User: The target is the antitoxin Xre/MbcA/ParS-like toxin-binding domain-containing protein from Cytophagales.

Target sequence: MKTNQQLAPQLTGLRAKRPVQIKPNGLDARLNQLAQQLGVTLKELAPLLQLSESTLHRLRRQNALSGPTAERVELLQQAIQHGLRVYAGNEQALRDWLRYPLGELDGRTPLQTLTTIAGFTQVNDVLGRIEHGIFY

Starting nanobody, numbered sequentially: QVQLVETGGGLVQPGGSLRLSCTASGFPFSLFRMTWYRQAPGKQRELVAVISPTGDSTNYTDSVRGRFTISRDNTKNMVYLQMNSLKPEDTAVYYCNVYDGDSWGQGTQVTVSS

Predicted complex (target, then binder):
């Protein structure tokens, strides 16, 4: 049985720092789970992370994320967990909602909206209103 | 096309009860917050109650809290409003809608009068 080799944890959040990956294929598992929860291919995941396909491919081979990309992955994961709370863990309901055009988003879908930096805030605000029943 | 059909209104004495029903179609009902609104003569339409997509979370305007209960049945695409301890100021046409929706049904008249 092969021992999991672990380098000293890399500090995140600063652009000058280089992350050091801990687990074999850890990034692939995270990205595949993200894609499955959103109902997208890895090709379609790239714009949600503000990446080209080639950059995503390179990061997967390196099994590591830089600071800005790691932050975007975390935000997207948080939006998914927020949506799963709204839909009581029903992943298919979340995928269906992500693809439905909303008036609150000027006719865009939540998935389309998540391709922009401002879009994370907009989608989470909609989910918060759904979750908490807030009046306007 | 969104369609909303409200039923169950009527004339009732103060202190009485009514149960309103709403049948919804033309959209994925179980994915959306549903609301009841009301409009009294000469007034703007106001929110009364809201219910989350799963039915686990509800909220009410202050004037009806503790007297009205919103519920839903996602298998039947229906929303309900149980109205207890009715007061003359509850007199209005009641409408259901998706939250922030712009398609409206005919509504159902509730009249509370001695």
């Amino acid at each position: 049985m092969k021992t999991n080799q672990q380098l000293a944890p890399q500090l995140t959040g600063l652009r000058a720092k280089r992350p050091v990956q801990i687990k074999p294929n850890g990034l692939d598992a995270r990205l595949n789970q993200l894609a499955q929860q959103l109902g997208v291919t890895l090709k379609e995941l790239a714009p949600l992370l503000q990446l080209s396909e080639s950059t995503l491919h390179r990061l997967r081979r390196q099994n590591a994320l830089s600071g800005p990309t790691a932050e975007r992955v975390e935000l997207l994961q948080q939006a998914i967990q927020h949506g799963l709370r709204v839909y009581a863990g029903n992943e298919q309901a979340l995928r269906d909602w992500l693809r439905y055009p909303l008036g609150e988003l000027d006719g865009r879908t939540p998935l389309q909206t998540l391709t922009t930096i401002a879009g994370f805030t907009q989608v989470n605000d909609v989910l918060g209103r759904i979750e908490h029943g807030i009046f306007y | 096309q969104v369609q909303l059909v409200e039923t169950g209104g009527g004339l009732v004495q103060p202190g009485g009860s009514l149960r309103l029903s709403c049948t919804a179609s033309g959209f994925p009902f179980s994915l959306f917050r549903m609301t009841w609104y009301r409009q009294a003569p000469g007034k703007q339409r106001e929110l009364v109650a809201v219910i989350s997509p799963t039915g686990d979370s509800t909220n009410y305007t202050d004037s009806v809290r503790g007297r009205f209960t919103i519920s839903r049945d996602n298998t039947k695409n229906m929303v309900y409003l149980q109205m207890n301890s009715l007061k003359p100021e509850d007199t209005a046409v009641y409408y259901c809608n998706v939250y922030d929706g712009d398609s409206w049904g005919q509504g159902t008249q509730v009249t509370v009068s001695s």

Advisor: All structures and binding outcomes here are predicted, not measured.

User: True or false: P28G with R33A changes binding very little.

Advisor: True, as predicted, so the baseline stays. In CDR1, A33 gives up arginine's salt bridge to target E104 and hydrogen bond to target R129. G28 trades packing on target Y100 for a backbone hydrogen bond, which, with new packing elsewhere, may compensate.

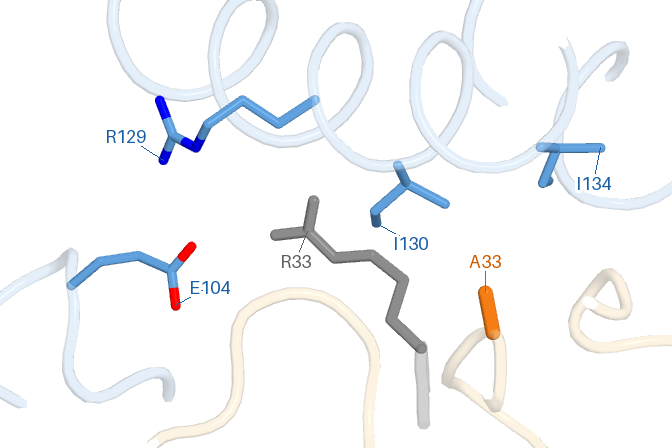
R33A near target E104, R129 and I130, with the old side chain gray, the new orange and target residues blue. Dashes in these pictures mark polar contacts in a single prediction; a bond that most other predictions lack is treated as absent in the text.

User: Does V50D with S57W leave binding unchanged?

Advisor: No, predicted binding rises sharply, making this the baseline. In CDR2, D50 touches target F135 as valine does, while W57 packs against target H132 and hydrogen-bonds to its backbone, where serine only grazes it. Binder R33 gains hydrogen bonds to the backbone of target I130 and E131. Neither mutation can take sole credit.

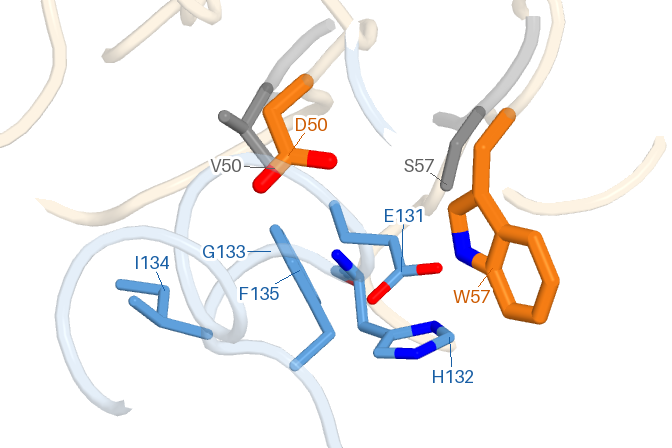
V50D and S57W beside target H132 and F135.

User: What's the binding outcome of S30V?

Advisor: A large predicted reduction. CDR1's S30 only brushes target Y87, yet the mutant has no reliable pose. Contacts don't explain this; valine's branching near the backbone may disturb the loop.

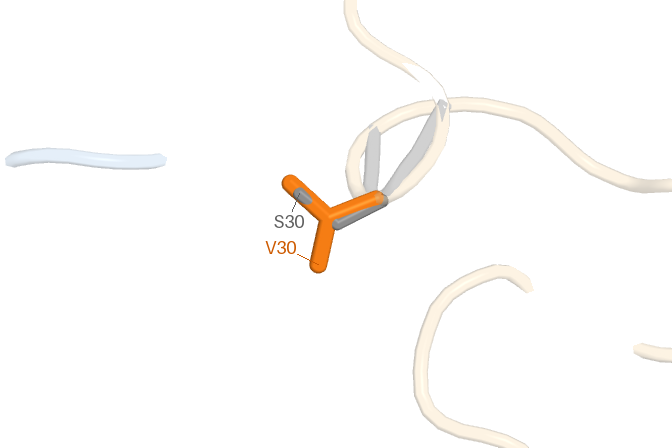
S30V laid onto the baseline's pose, with no target residue close enough to draw.

User: Does G26A with L31F weaken or strengthen the association?

Advisor: It greatly weakens it in the model. In CDR1, A26 loses glycine's faint touch on target Y100. L31 nestles among target Y87, A93, D96 and W97, whereas F31 stops packing on the first two and reaches target Y100. The ring may fit this site poorly.

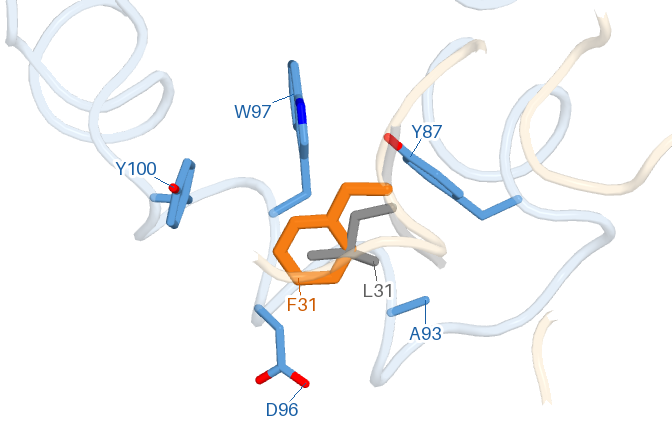
L31F among target Y87, A93, D96, W97 and Y100.

User: True or false: P53H with D100Y would cost the binder some binding.

Advisor: True, much of the predicted binding is lost, and no dependable pose emerges. CDR2's P53 packs on target Y87 and I130, while CDR3's D100 makes no stable contact. A bulkier, polar histidine may not suit proline's hydrophobic site, though tyrosine could also contribute.

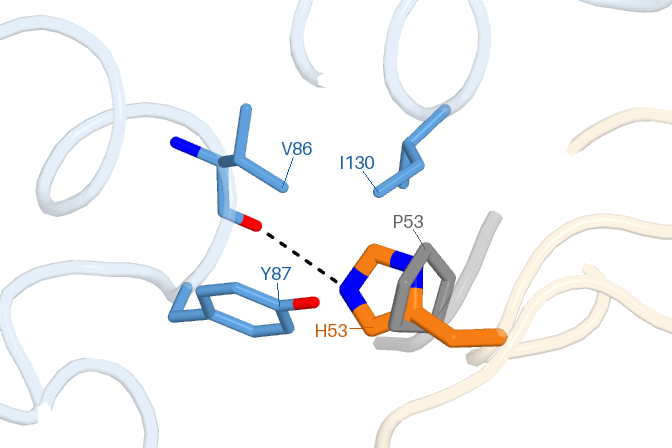
P53H near target V86, Y87 and I130.

User: Does S30Y lose or gain affinity relative to the baseline?

Advisor: It gains predicted affinity and becomes the baseline. Where serine hardly reaches the target, Y30 packs on target A93 and hydrogen-bonds to target D96. A long aromatic side chain with a hydroxyl tip plausibly offers reach and polarity that valine lacks.

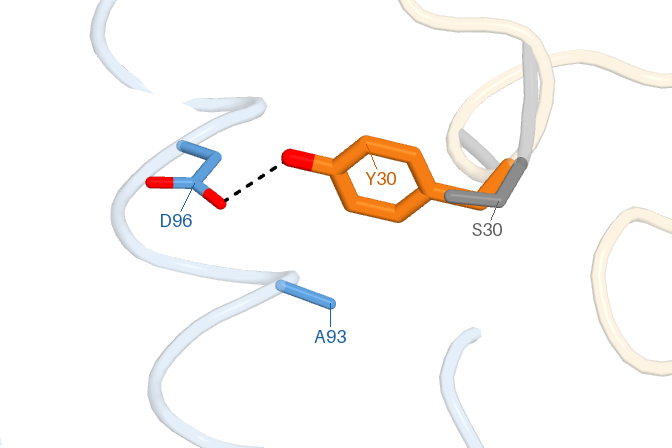
S30Y beside target A93 and D96.

User: True or false: L31V with R33L changes binding very little.

Advisor: False; predicted binding deteriorates. The shorter V31 keeps its backbone hydrogen bond to target Y87 but loses target D96. L33 packs on target I130 and I134 but cannot supply arginine's hydrogen bonds. Either loss may outweigh the contacts gained elsewhere.

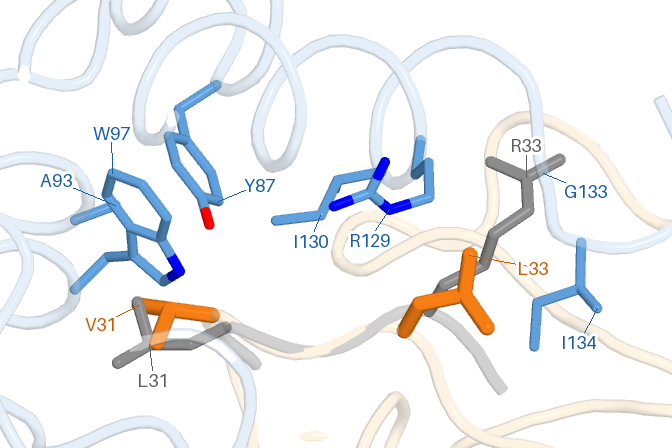
L31V and R33L near target Y87, W97, I130 and I134.

User: Does D50F leave binding unchanged?

Advisor: No, computed binding goes down. F50 keeps target F135 and adds target H132 and G133, but binder R33 loses its hydrogen bonds to target I130 and E131. Those bonds are also absent with V50, suggesting that aspartate helps position the arginine.

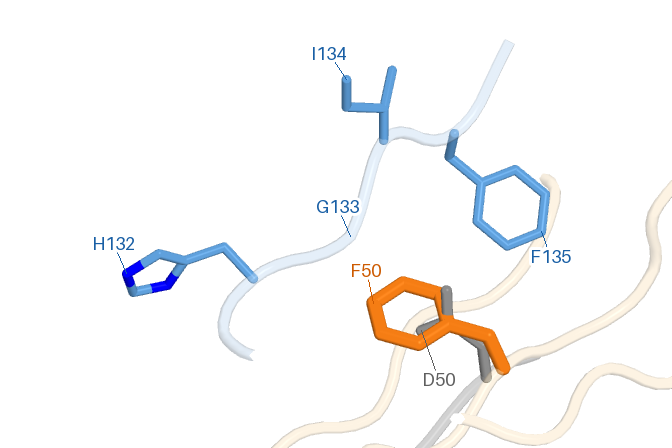
D50F beside target H132, G133 and F135.

User: What's the binding outcome of F27P with F32W?

Advisor: A predicted reduction. In CDR1, P27 packs on target Y100, which phenylalanine only skims. W32 retains F32's contacts with target Y100 and L102 and adds target W97. These gains don't explain the decline; the loop's shape may suffer.

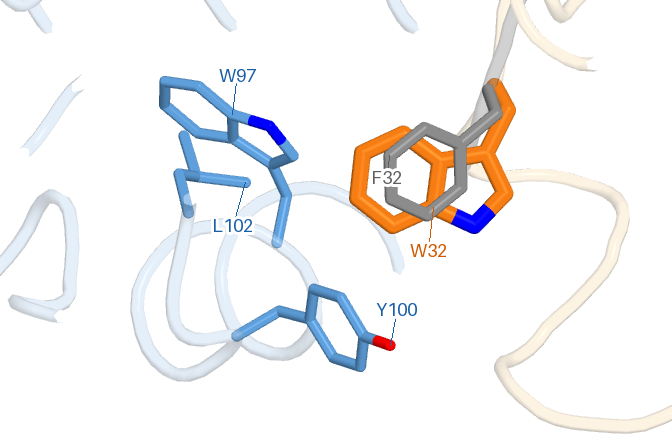
F32W near target W97, Y100 and L102.

User: Does P28A with P53L weaken or strengthen the association?

Advisor: It is predicted to weaken it severely, leaving no trustworthy pose. In the baseline, P28 rests on target Y100, and P53 on target Y87 and I130. Leucine is hydrophobic too, so proline's compact, rigid shape may be what matters, although the two mutations cannot be separated.

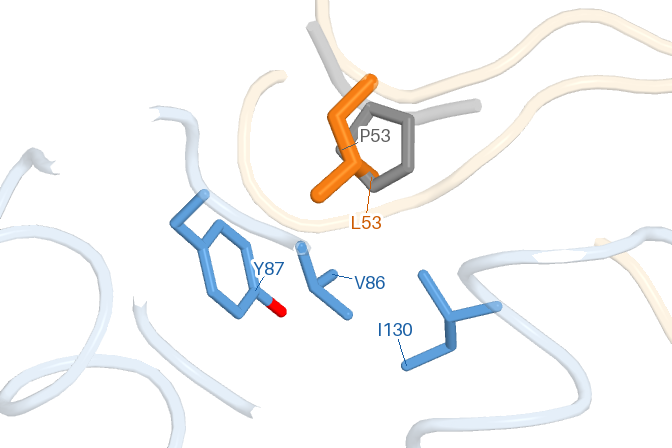
P53L near target V86, Y87 and I130.

User: True or false: L31P with Y99E would cost the binder some binding.

Advisor: True, the modelled loss is large, and the pose shifts. P31 drops leucine's packing on target D96 and W97. In CDR3, Y99 lies against target I134, whereas E99 contacts target L102, G103 and I130 and sits near target E104. Lost packing and repulsion between the glutamates could both contribute.

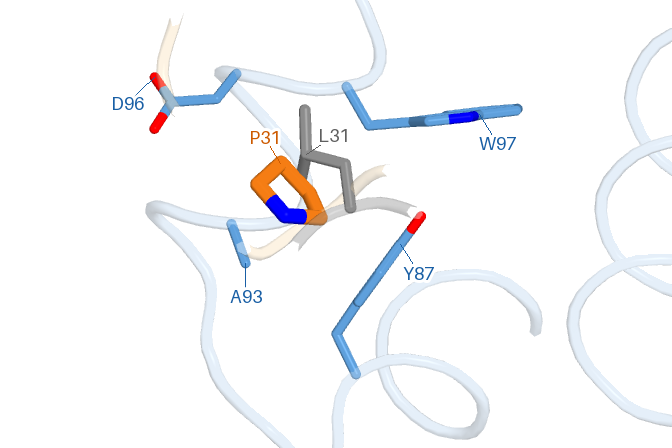
L31P near target Y87, A93, D96 and W97.

User: Does L31F with S52T lose or gain affinity?

Advisor: It loses a great deal of predicted affinity. F31 again gives up packing on target Y87 and A93. CDR2's T52, like serine, only grazes target I130 and E131, and binder N59 loses its hydrogen bond to target H132. The recurring pattern casts suspicion on L31F, though it never appears alone.

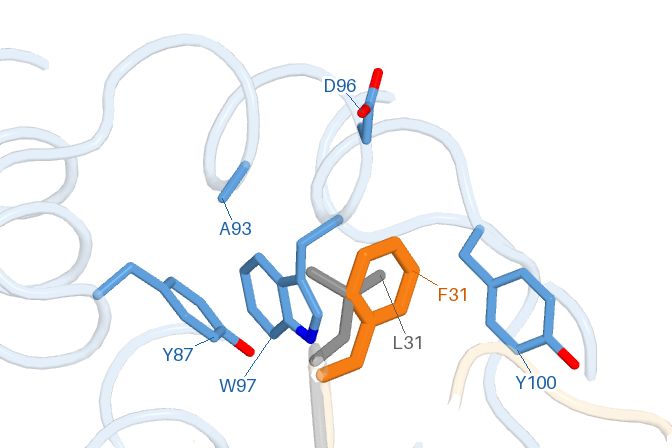
L31F beside target Y87, A93, D96, W97 and Y100.

User: True or false: W57S with Y99T changes binding very little.

Advisor: False; predicted binding improves, and this becomes the baseline. W57 by now only brushes target E131 and H132, so returning to serine sacrifices little contact. T99 packs on target I134 as tyrosine does. Neither large ring seems necessary, but the contacts don't account for the gain.

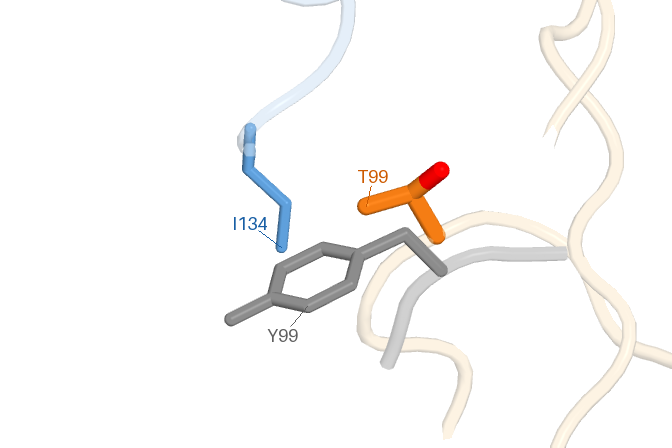
Y99T beside target I134.

User: Does F32W with R33T leave binding unchanged?

Advisor: No, expected binding falls steeply. W32 adds packing on target W97 and I130. T33 hydrogen-bonds to target I130's backbone but loses arginine's contacts with target E131, H132 and G133. Threonine is probably too short for this stretch, and tryptophan may be too bulky.

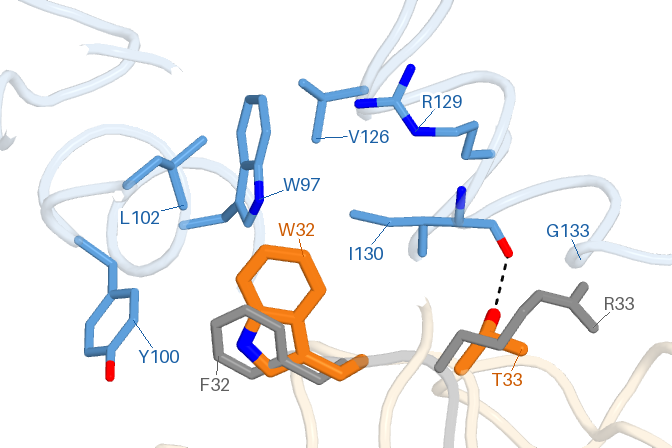
F32W and R33T near target W97, Y100, L102 and I130.

User: What's the binding outcome of Y30I with R33A?

Advisor: A large predicted reduction. I30 loses tyrosine's contacts with target A93 and D96, A33 loses arginine's hydrogen bonds, and binder L31 stops packing on target Y87. R33A is tolerated alongside P28G in the starting design, so either arginine matters more now or isoleucine, branched like valine, does the damage.

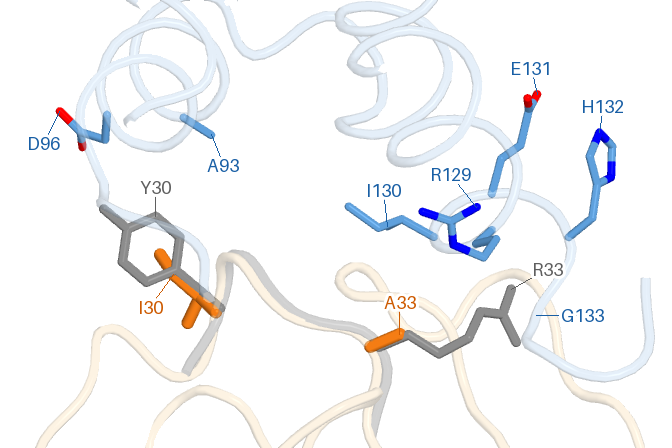
Y30I and R33A near target A93, D96, I130 and E131.

User: Which design is best overall, and what does this target want?

Advisor: The best carries S30Y, V50D and Y99T. It has a confidently modelled interface and is predicted to bind far better than the start.

Its sequence: QVQLVETGGGLVQPGGSLRLSCTASGFPFYLFRMTWYRQAPGKQRELVADISPTGDSTNYTDSVRGRFTISRDNTKNMVYLQMNSLKPEDTAVYYCNVTDGDSWGQGTQVTVSS

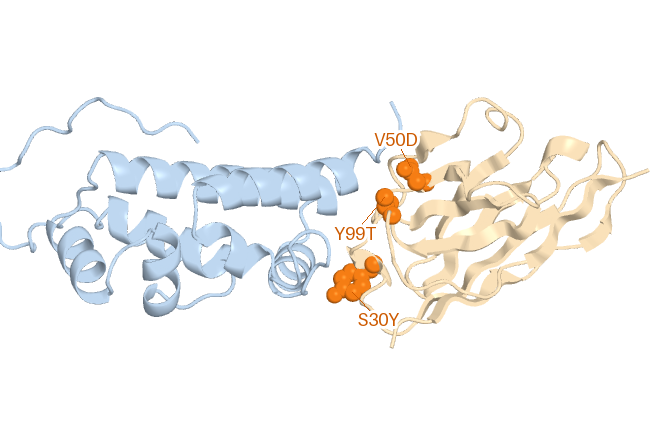
The final complex, target pale blue and binder pale orange, with side chains that differ from the start as orange spheres.

In CDR1, the predictions favor tyrosine at 30 to reach target A93 and D96, leucine at 31 to fit among target Y87, A93, D96 and W97, and P28 and F32 against target Y100. They favor arginine at 33 to hydrogen-bond to the backbone of target I130 and E131, apparently helped by aspartate at 50.

Elsewhere on the binder, they favor compact proline at 53 against target Y87 and I130, and a modest, uncharged threonine at 99 against target I134. Binder L47, D50 and N59 surround target F135.

They disfavor valine at binder position 30 and phenylalanine at 50. On the weaker evidence of paired mutations, they also argue against resizing L31, enlarging F32, replacing P53, shortening R33 once D50 is present, and placing a negative charge at 99, near target E104.